# Binder variants against bacterial enamine deaminase RidA

Target, RidA: MTGAALLFVAVASQAVAQDAGGYEKQSYNYSEWAKGRFSEVVTVKNPGRLLFLGGIGAEDEATTSGGAIKHVGDFGAQCRYAWDKIKRILEKQGGTLNDVIKATTFVTDIRSFPEAGKCRGEVFAGSTQPAGTFVAVSQLAWPGMMIEVDVIAATAK

Starting minibinder: GRGRVVFVLSWMPFKDDEDVYRVMRPIYRQYLRDRLAQAGIELSEEEFEREFEREFEEWWEDWLRRQ

Computed backbone of the complex, before any changes:
């Protein structure tokens, strides 16, 4: 998208741009109950890179001890912080939240499901929802952690 | 290890508060059964349903307040 280089490439290298433009992401739902809620399948053609993020929760990035959790007792704030970190990690890799193809969400209390849904809906407002898994577990690694999200993304380059 | 494979409803946005109520009711019922079993507490079905209705309504009112 830089000006002069892209114009030069457009004349002599439209075949290269078409090869790079071979990247395609699509989502499908086959069950009626799933339509409008999430993607049962996400397909990716010709990705440049696949990104496998580690599990991310509300770990306080400002500390040097790995177990400090922000927003203890506040599920919504932990969810938003976790996704904010994910967004920033993707940006550092040249991607966006639109590049997320699968997200697995772990919570410590299944009753948080609607609040996780609200948080996720806000994060992906105006975007295609990734394929997803939602699981309640008895514990996560750090005391006070209420949510952890495991993301797979695919970028064109 | 893994105490139980939780049946996973894939991630979903809820359409509105009525959708939350309808979807969460059976989920909360199972949550309460599991919690009682882990605590070693046995209730009759009548006692269980009464406790479920009380807890679910409290949870629901709290959800509405947080919107």
């Amino acid at each position: 998208m830089t000006g002069a280089a892209l114009l030069f490439v457009a004349v002599a290298s439209q075949a290269v741009a078409q090869d790079a433009g071979g990247y395609e992401k699509q989502s499908y739902n086959y069950s009626e109950w799933a339509k409008g809620r999430f993607s049962e399948v996400v397909t990716v053609k010709n990705p440049g890179r696949l990104l496998f993020l580690g599990g991310i929760g509300a770990e306080d990035e400002a500390t040097t001890s790995g177990g400090a959790i922000k927003h203890v007792g506040d599920f919504g704030a932990q969810c938003r912080y976790a996704w904010d970190k994910i967004k920033r990690i993707l940006e550092k890799q040249g991607g966006t939240l639109n590049d997320v193809i699968k997200a697995t969400t772990f919570v410590t209390d299944i009753r948080s499901f609607p609040e996780a849904g609200k948080c996720r809906g806000e994060v992906f407002a105006g975007s295609t929802q990734p394929a997803g898994t939602f699981v309640a577990v008895s514990q996560l690694a750090w005391p006070g952690m209420m949510i952890e999200v495991d993301v797979i993304a695919a970028t064109a380059k | 290890g893994r105490g139980r494979v939780v049946f996973v409803l894939s991630w979903m946005p809820f359409k509105d508060d009525e959708d939350v109520y309808r979807v969460m009711r059976p989920i909360y019922r199972q949550y309460l059964r599991d919690r009682l079993a882990q605590a070693g507490i046995e209730l009759s079905e009548e006692e269980f349903e009464r406790e479920f209705e009380r807890e679910f309504e409290e949870w629901w009112e709290d959800w509405l307040r947080r919107q």

All structures and binding changes here are computed predictions, not measurements.

## p.Val20Ile and p.Tyr28Arg

Q: Is the variant with p.Val20Ile and p.Tyr28Arg a weaker or stronger partner for RidA?

A: Much weaker, the prediction suggests, so the starting design remains the parent. In the binder's first helix, Val20 rests on target Pro114, while Tyr28 packs against and hydrogen-bonds to target Arg111. The variant has no reliable pose. Arg28 might repel Arg111, but neither swap is tested alone.

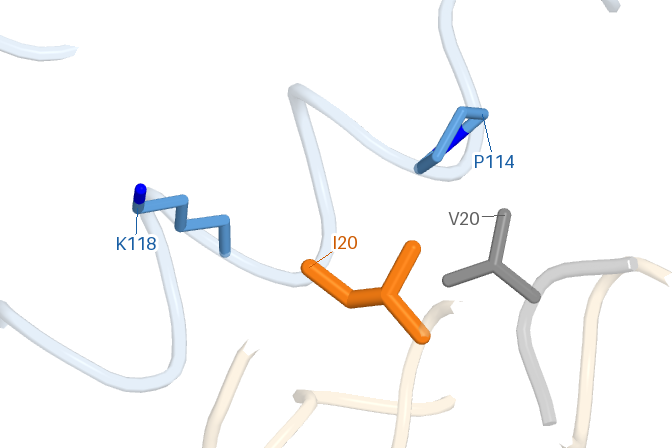
The p.Val20Ile swap, old side chain gray and new orange, with target Pro114 and Lys118 in blue. The close-ups each come from a single predicted structure, whose polar contacts are dashed; the discussion ignores those that don't recur across predictions.

## p.Trp59Ala

Q: Does p.Trp59Ala favour or disfavour binding?

A: It disfavours predicted binding and is dropped. Trp59, in the binder's second helix, lies against target Arg111 and Pro114. The variant cannot be placed with confidence, perhaps because a methyl group covers so much less surface than an indole ring.

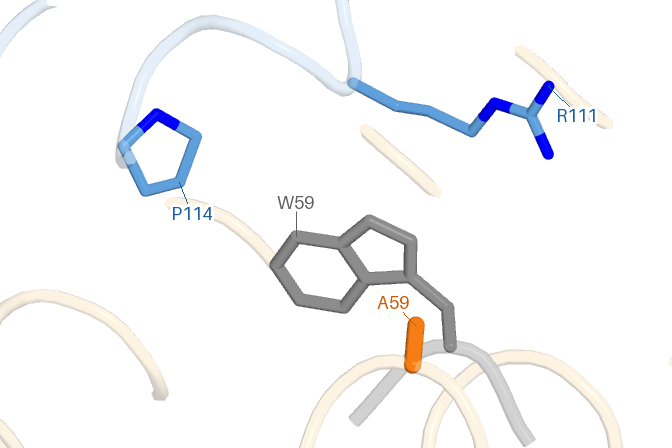
The p.Trp59Ala swap beside target Arg111 and Pro114.

## p.Phe7Tyr

Q: Suppose p.Phe7Tyr were introduced. What would happen to binding?

A: Little change is expected, and the parent stays. Phe7, on the binder's strand, has no lasting contact with RidA. Tyr7 meets target Ile110 and Ala136 and pairs its backbone with Ala136, yet these contacts bring no clear benefit.

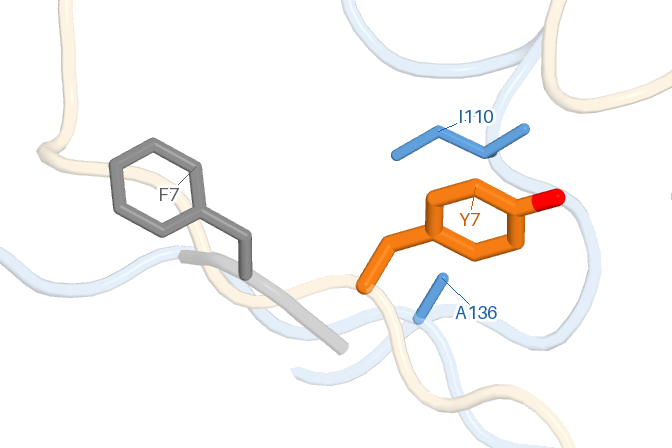
The p.Phe7Tyr swap near target Ile110 and Ala136, with the old binder overlaid on the new pose.

## p.Trp11Phe

Q: Does p.Trp11Phe make a weaker or stronger partner?

A: Neither, as modelled, so it is not kept. Binder loop residue Trp11 sits against target Ala116, Arg120, Gly132 and Phe134, whereas Phe11 only grazes target Arg37, Phe38, Arg120 and Gln129. The larger ring's packing seems dispensable.

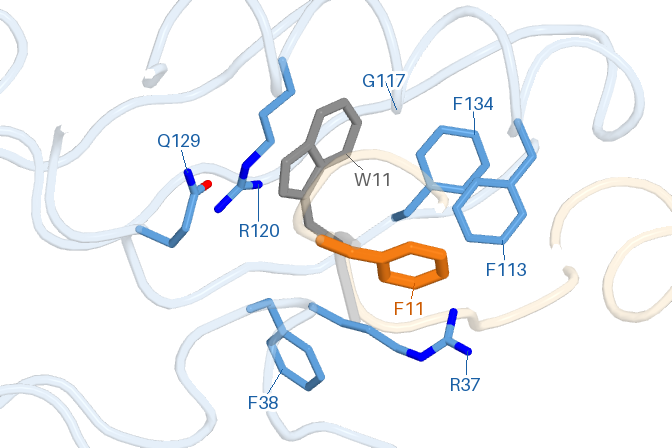
The p.Trp11Phe swap among target Arg37, Phe38, Arg120, Gln129 and Phe134.

## p.Trp11Ile and p.Pro13Tyr

Q: Do p.Trp11Ile and p.Pro13Tyr together favour or disfavour binding?

A: They do neither in the prediction, and the parent stands. In the binder's loop, Ile11 trades tryptophan's contacts for target Trp33, Arg37 and Phe113. Where Pro13 touches only target Arg37, Tyr13 also bonds to its backbone and reaches target Gly36, Gly121 and Gln129. Binder Met12 picks up target Arg120. Gains and losses may cancel.

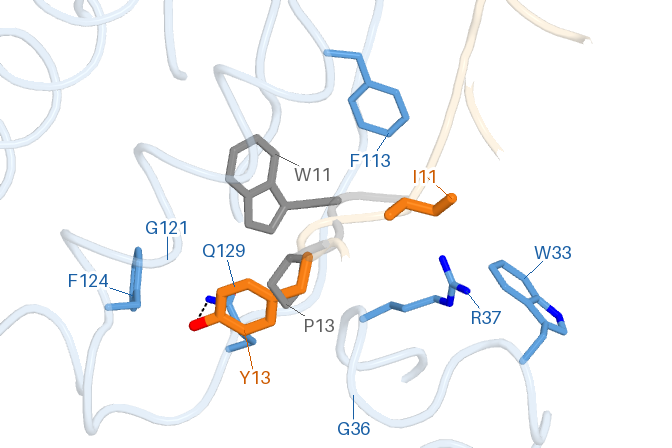
The p.Trp11Ile and p.Pro13Tyr swaps with target Trp33, Arg37, Phe113 and Gln129.

## p.Leu9Ile

Q: What would happen to binding with p.Leu9Ile?

A: Hardly any change is predicted, and the swap is left out. Leu9, on the binder's strand, leans on target Phe113. With isoleucine, which branches nearer the backbone, the pose shifts and the residue merely brushes target Thr133.

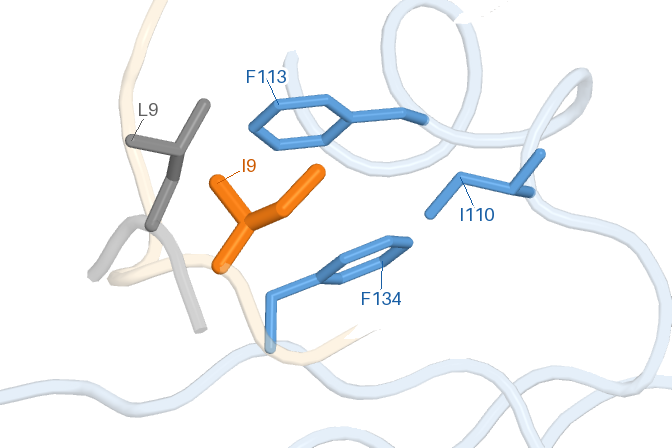
The p.Leu9Ile swap near target Ile110, Phe113 and Phe134.

## p.Met12Ile

Q: Is the p.Met12Ile variant a weaker or stronger partner?

A: Apparently neither, by computation, so the parent is unchanged. Met12, in the binder's loop, contacts target Arg37 and Phe113. The shorter, stiffer Ile12 meets target Gly121 instead, in a shifted pose that seems to serve about as well.

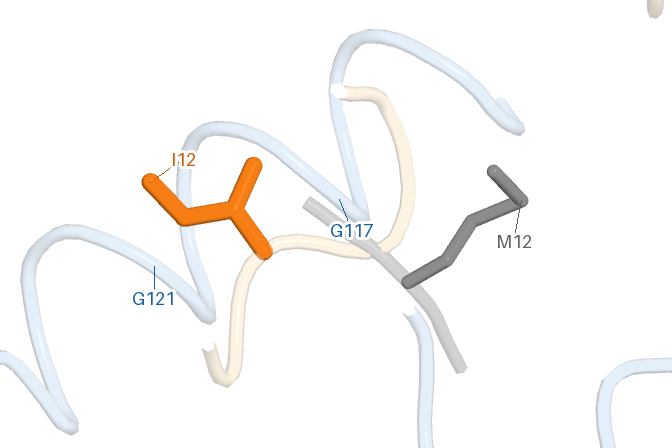
The p.Met12Ile swap near target Gly117 and Gly121, with the old binder overlaid on the new pose.

## p.Arg66Tyr

Q: Does p.Arg66Tyr favour or disfavour binding?

A: It strongly disfavours predicted binding and is discarded. Arg66, in the binder's second helix, forms a salt bridge with target Glu115. Neutral tyrosine cannot do this, but the variant has no dependable pose to show whether the lost charge or the added ring is responsible.

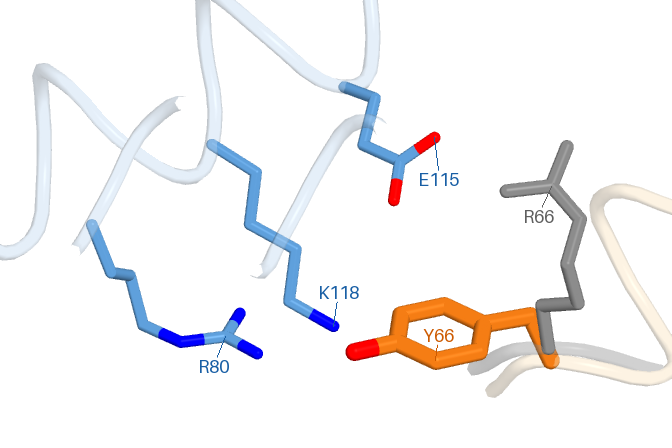
The p.Arg66Tyr variant laid onto the parent's pose, with target Arg80, Glu115 and Lys118.

## p.Phe7Tyr and p.Trp11Asp

Q: Suppose p.Phe7Tyr and p.Trp11Asp were combined. What would happen to binding?

A: It is predicted to improve, and this variant becomes the parent. Binder Tyr7 again adds contacts with target Ile110 and Ala136. Like tryptophan, Asp11 lies against target Arg120, Gly132 and Phe134. It also touches target Thr133, forms a salt bridge with Arg120, and hydrogen-bonds to target Thr105 and the Gly132 backbone. Binder Pro13 gains target Gln129.

Since p.Phe7Tyr alone changes little, aspartate's polar bonds probably supply the gain, though they may need Tyr7 alongside.

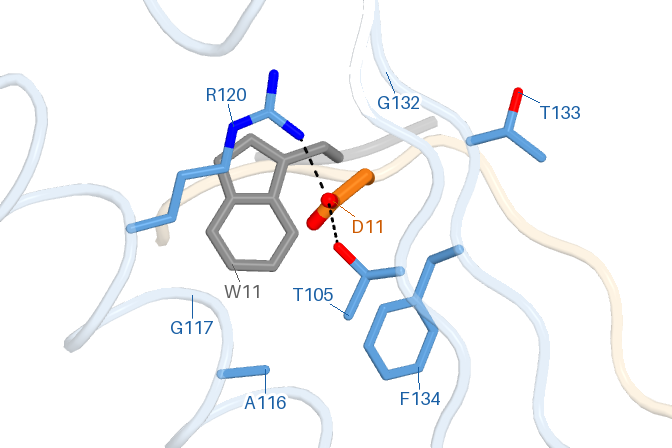
The p.Trp11Asp swap among target Thr105, Arg120, Gly132, Thr133 and Phe134.

## p.Met12Phe

Q: Is the p.Met12Phe variant a weaker or stronger partner?

A: Stronger, as modelled, and it is carried forward. In this parent, binder Met12 touches target Trp33, Arg37 and Phe113. Phe12 keeps these and adds target Phe38, although binder Pro13 leaves Arg37. A flat ring plausibly suits this aromatic patch better than a flexible chain.

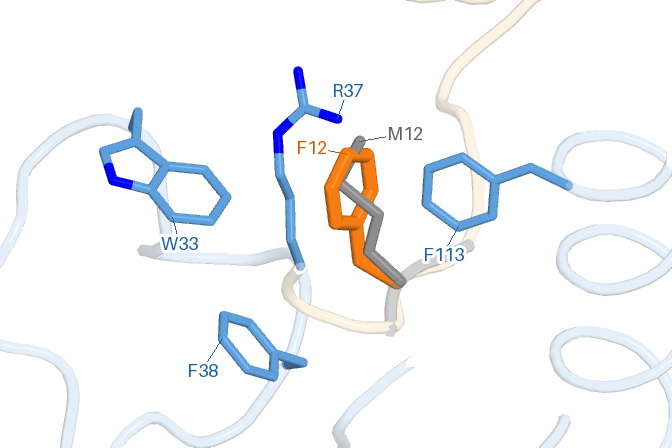
The p.Met12Phe swap among target Trp33, Arg37, Phe38 and Phe113.

## p.Pro13Val

Q: Does p.Pro13Val favour or disfavour binding?

A: It favours predicted binding and joins the parent. Binder Pro13 rests on target Gln129. Val13 also reaches target Gly117 and Arg37, pairing its backbone with the latter, while binder Asp11 gains a backbone hydrogen bond to target Arg120. Removing proline's ring frees an amide hydrogen and may let the loop settle better.

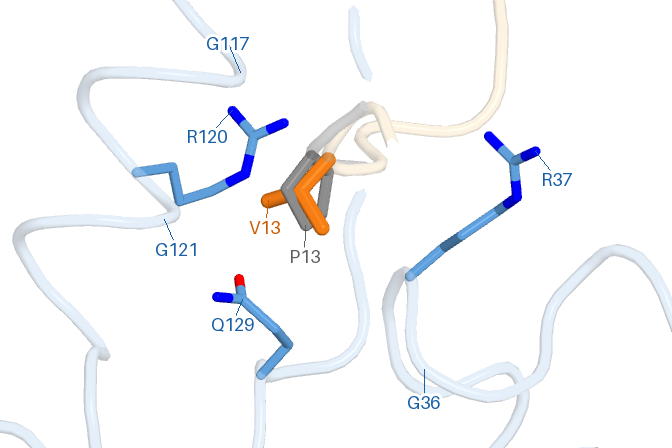
The p.Pro13Val swap with target Arg37, Gly117, Arg120 and Gln129.

## p.Trp59Glu and p.Arg66Tyr

Q: How would binding respond to p.Trp59Glu with p.Arg66Tyr?

A: It is expected to weaken, so neither is kept. Binder Glu59 replaces tryptophan's packing against target Arg111 and Pro114 with a salt bridge to Arg111. Tyr66 loses arginine's bridge to target Glu115 and finds no stable partner. Hydrogen bonds from binder Tyr28 to target Arg111 and binder Gln67 to target Lys118 also disappear. The new charge pair apparently cannot cover these losses.

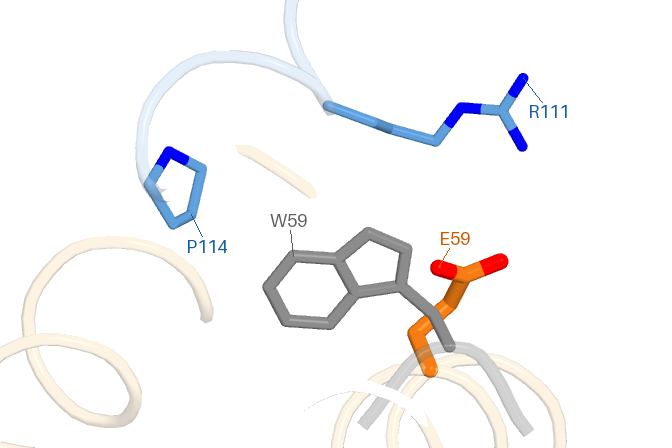
The p.Trp59Glu swap beside target Arg111 and Pro114.

## p.Met24Trp and p.Tyr31Leu

Q: Do p.Met24Trp and p.Tyr31Leu make a weaker or stronger partner?

A: Far weaker, by prediction, and the parent stays. In the binder's first helix, Trp24 keeps methionine's contacts with target Arg111, Phe113 and Pro114. Leu31 retains target Ile110 but loses tyrosine's packing and hydrogen bond with Arg111.

Binder Tyr28 also loses its Arg111 bond, and binder Val20 and Ile27 leave target Pro114 and Ile110, respectively. Binder Leu9 gains Ile110, while binder Trp63 and Gln67 settle against target Lys118. Added bulk, the missing hydroxyl or both could be responsible.

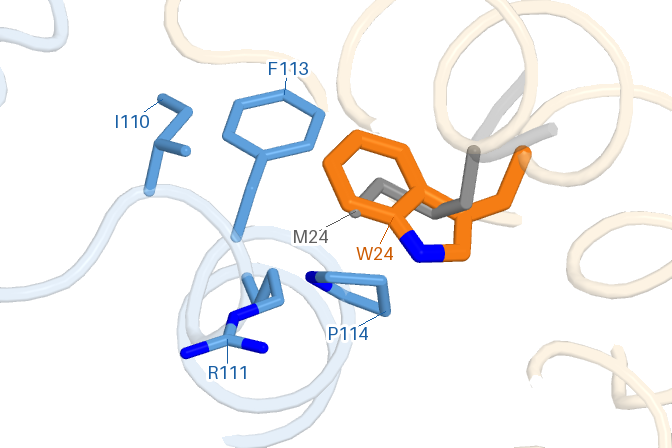
The p.Met24Trp swap among target Ile110, Arg111, Phe113 and Pro114.

## p.Arg4Pro and p.Ser10Pro

Q: Do p.Arg4Pro and p.Ser10Pro favour or disfavour binding?

A: They favour computed binding, and both are adopted. Binder loop position 4 only skims target Ser138 before and after. On the strand, Ser10 touches target Phe38, while Pro10 also meets target Trp33. Proline sits well against aromatic rings and stiffens the chain, so either swap might contribute.

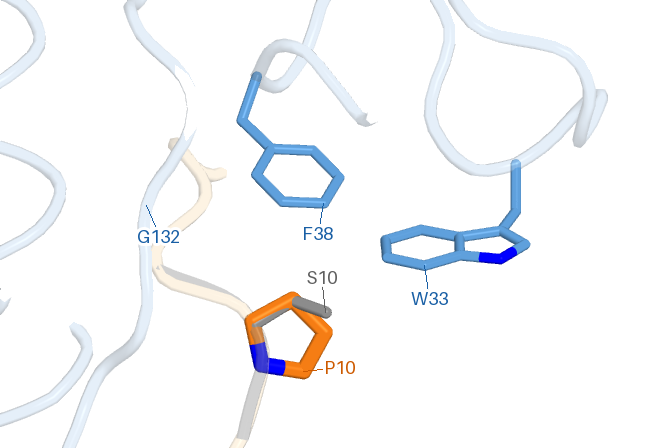
The p.Ser10Pro swap with target Trp33, Phe38 and Gly132.

## p.Arg66Ala and p.Gln67Asn

Q: Suppose p.Arg66Ala and p.Gln67Asn were introduced. What would happen to binding?

A: Little change is predicted, so they are set aside. At the binder's C-terminal end, Ala66 gives up the salt bridge to target Glu115 and just grazes target Lys118. Asn67 preserves glutamine's hydrogen bond to Lys118, and binder Val13 loses target Gln129. The bridge seems dispensable here, suggesting that its loss may not explain the p.Arg66Tyr result.

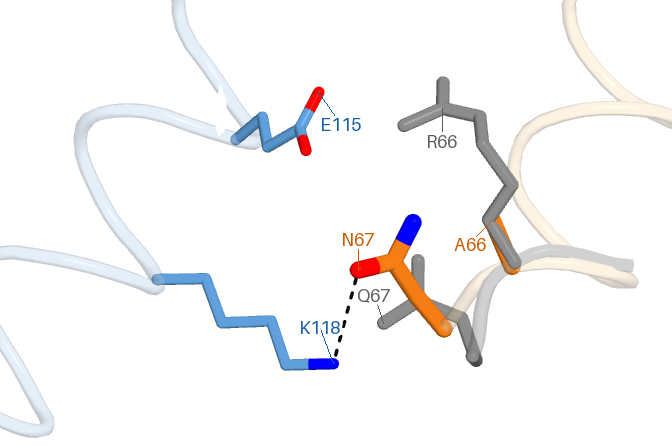
The p.Arg66Ala and p.Gln67Asn swaps beside target Glu115 and Lys118.

## p.Phe14Ile

Q: Is the p.Phe14Ile variant a weaker or stronger partner?

A: Weaker, as modelled, so Phe14 stays. Both side chains reach from the binder's loop to target Phe113 and Pro114, and binder Val13 even gains a backbone hydrogen bond to target Arg37. The contacts do not explain the decline.

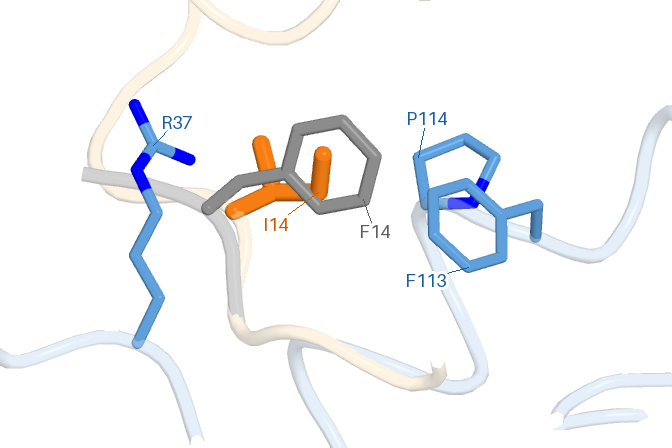
The p.Phe14Ile swap near target Arg37, Phe113 and Pro114.

## The resulting design

The best design carries p.Arg4Pro, p.Phe7Tyr, p.Ser10Pro, p.Trp11Asp, p.Met12Phe and p.Pro13Val. Its interface is confidently modelled, and its predicted binding is far better than that of the starting design.

Sequence: GRGPVVYVLPDFVFKDDEDVYRVMRPIYRQYLRDRLAQAGIELSEEEFEREFEREFEEWWEDWLRRQ

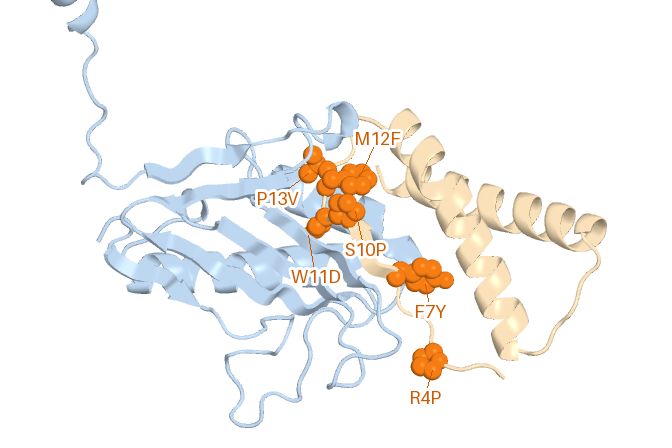
The whole complex, with the target pale blue, the binder pale orange and side chains that differ from the start as orange spheres.

## What RidA wants from a binder

The predictions favour a binder strand whose residues 7 and 9 pair their backbones with target Ala136 and Phe134, followed by a closely matched loop. That means a small acidic residue at 11 for target Arg120 and Thr105, an aromatic ring at 12 for target Trp33, Phe38 and Phe113, and valine over proline at 13, beside target Arg37. Phenylalanine is preferred to isoleucine at 14, and prolines at 4 and 10 are favoured as a pair.

On the binder's helices, the predictions favour keeping Met24, Tyr28, Tyr31 and Trp59 around target Ile110, Arg111, Phe113 and Pro114, where they supply broad packing and tyrosine hydrogen bonds to Arg111. Of these, only Trp59 is tested alone. The swaps to avoid are alanine at 59 and tyrosine at 66, along with the combinations that strip hydrogen bonds from target Arg111 or put another positive charge beside it.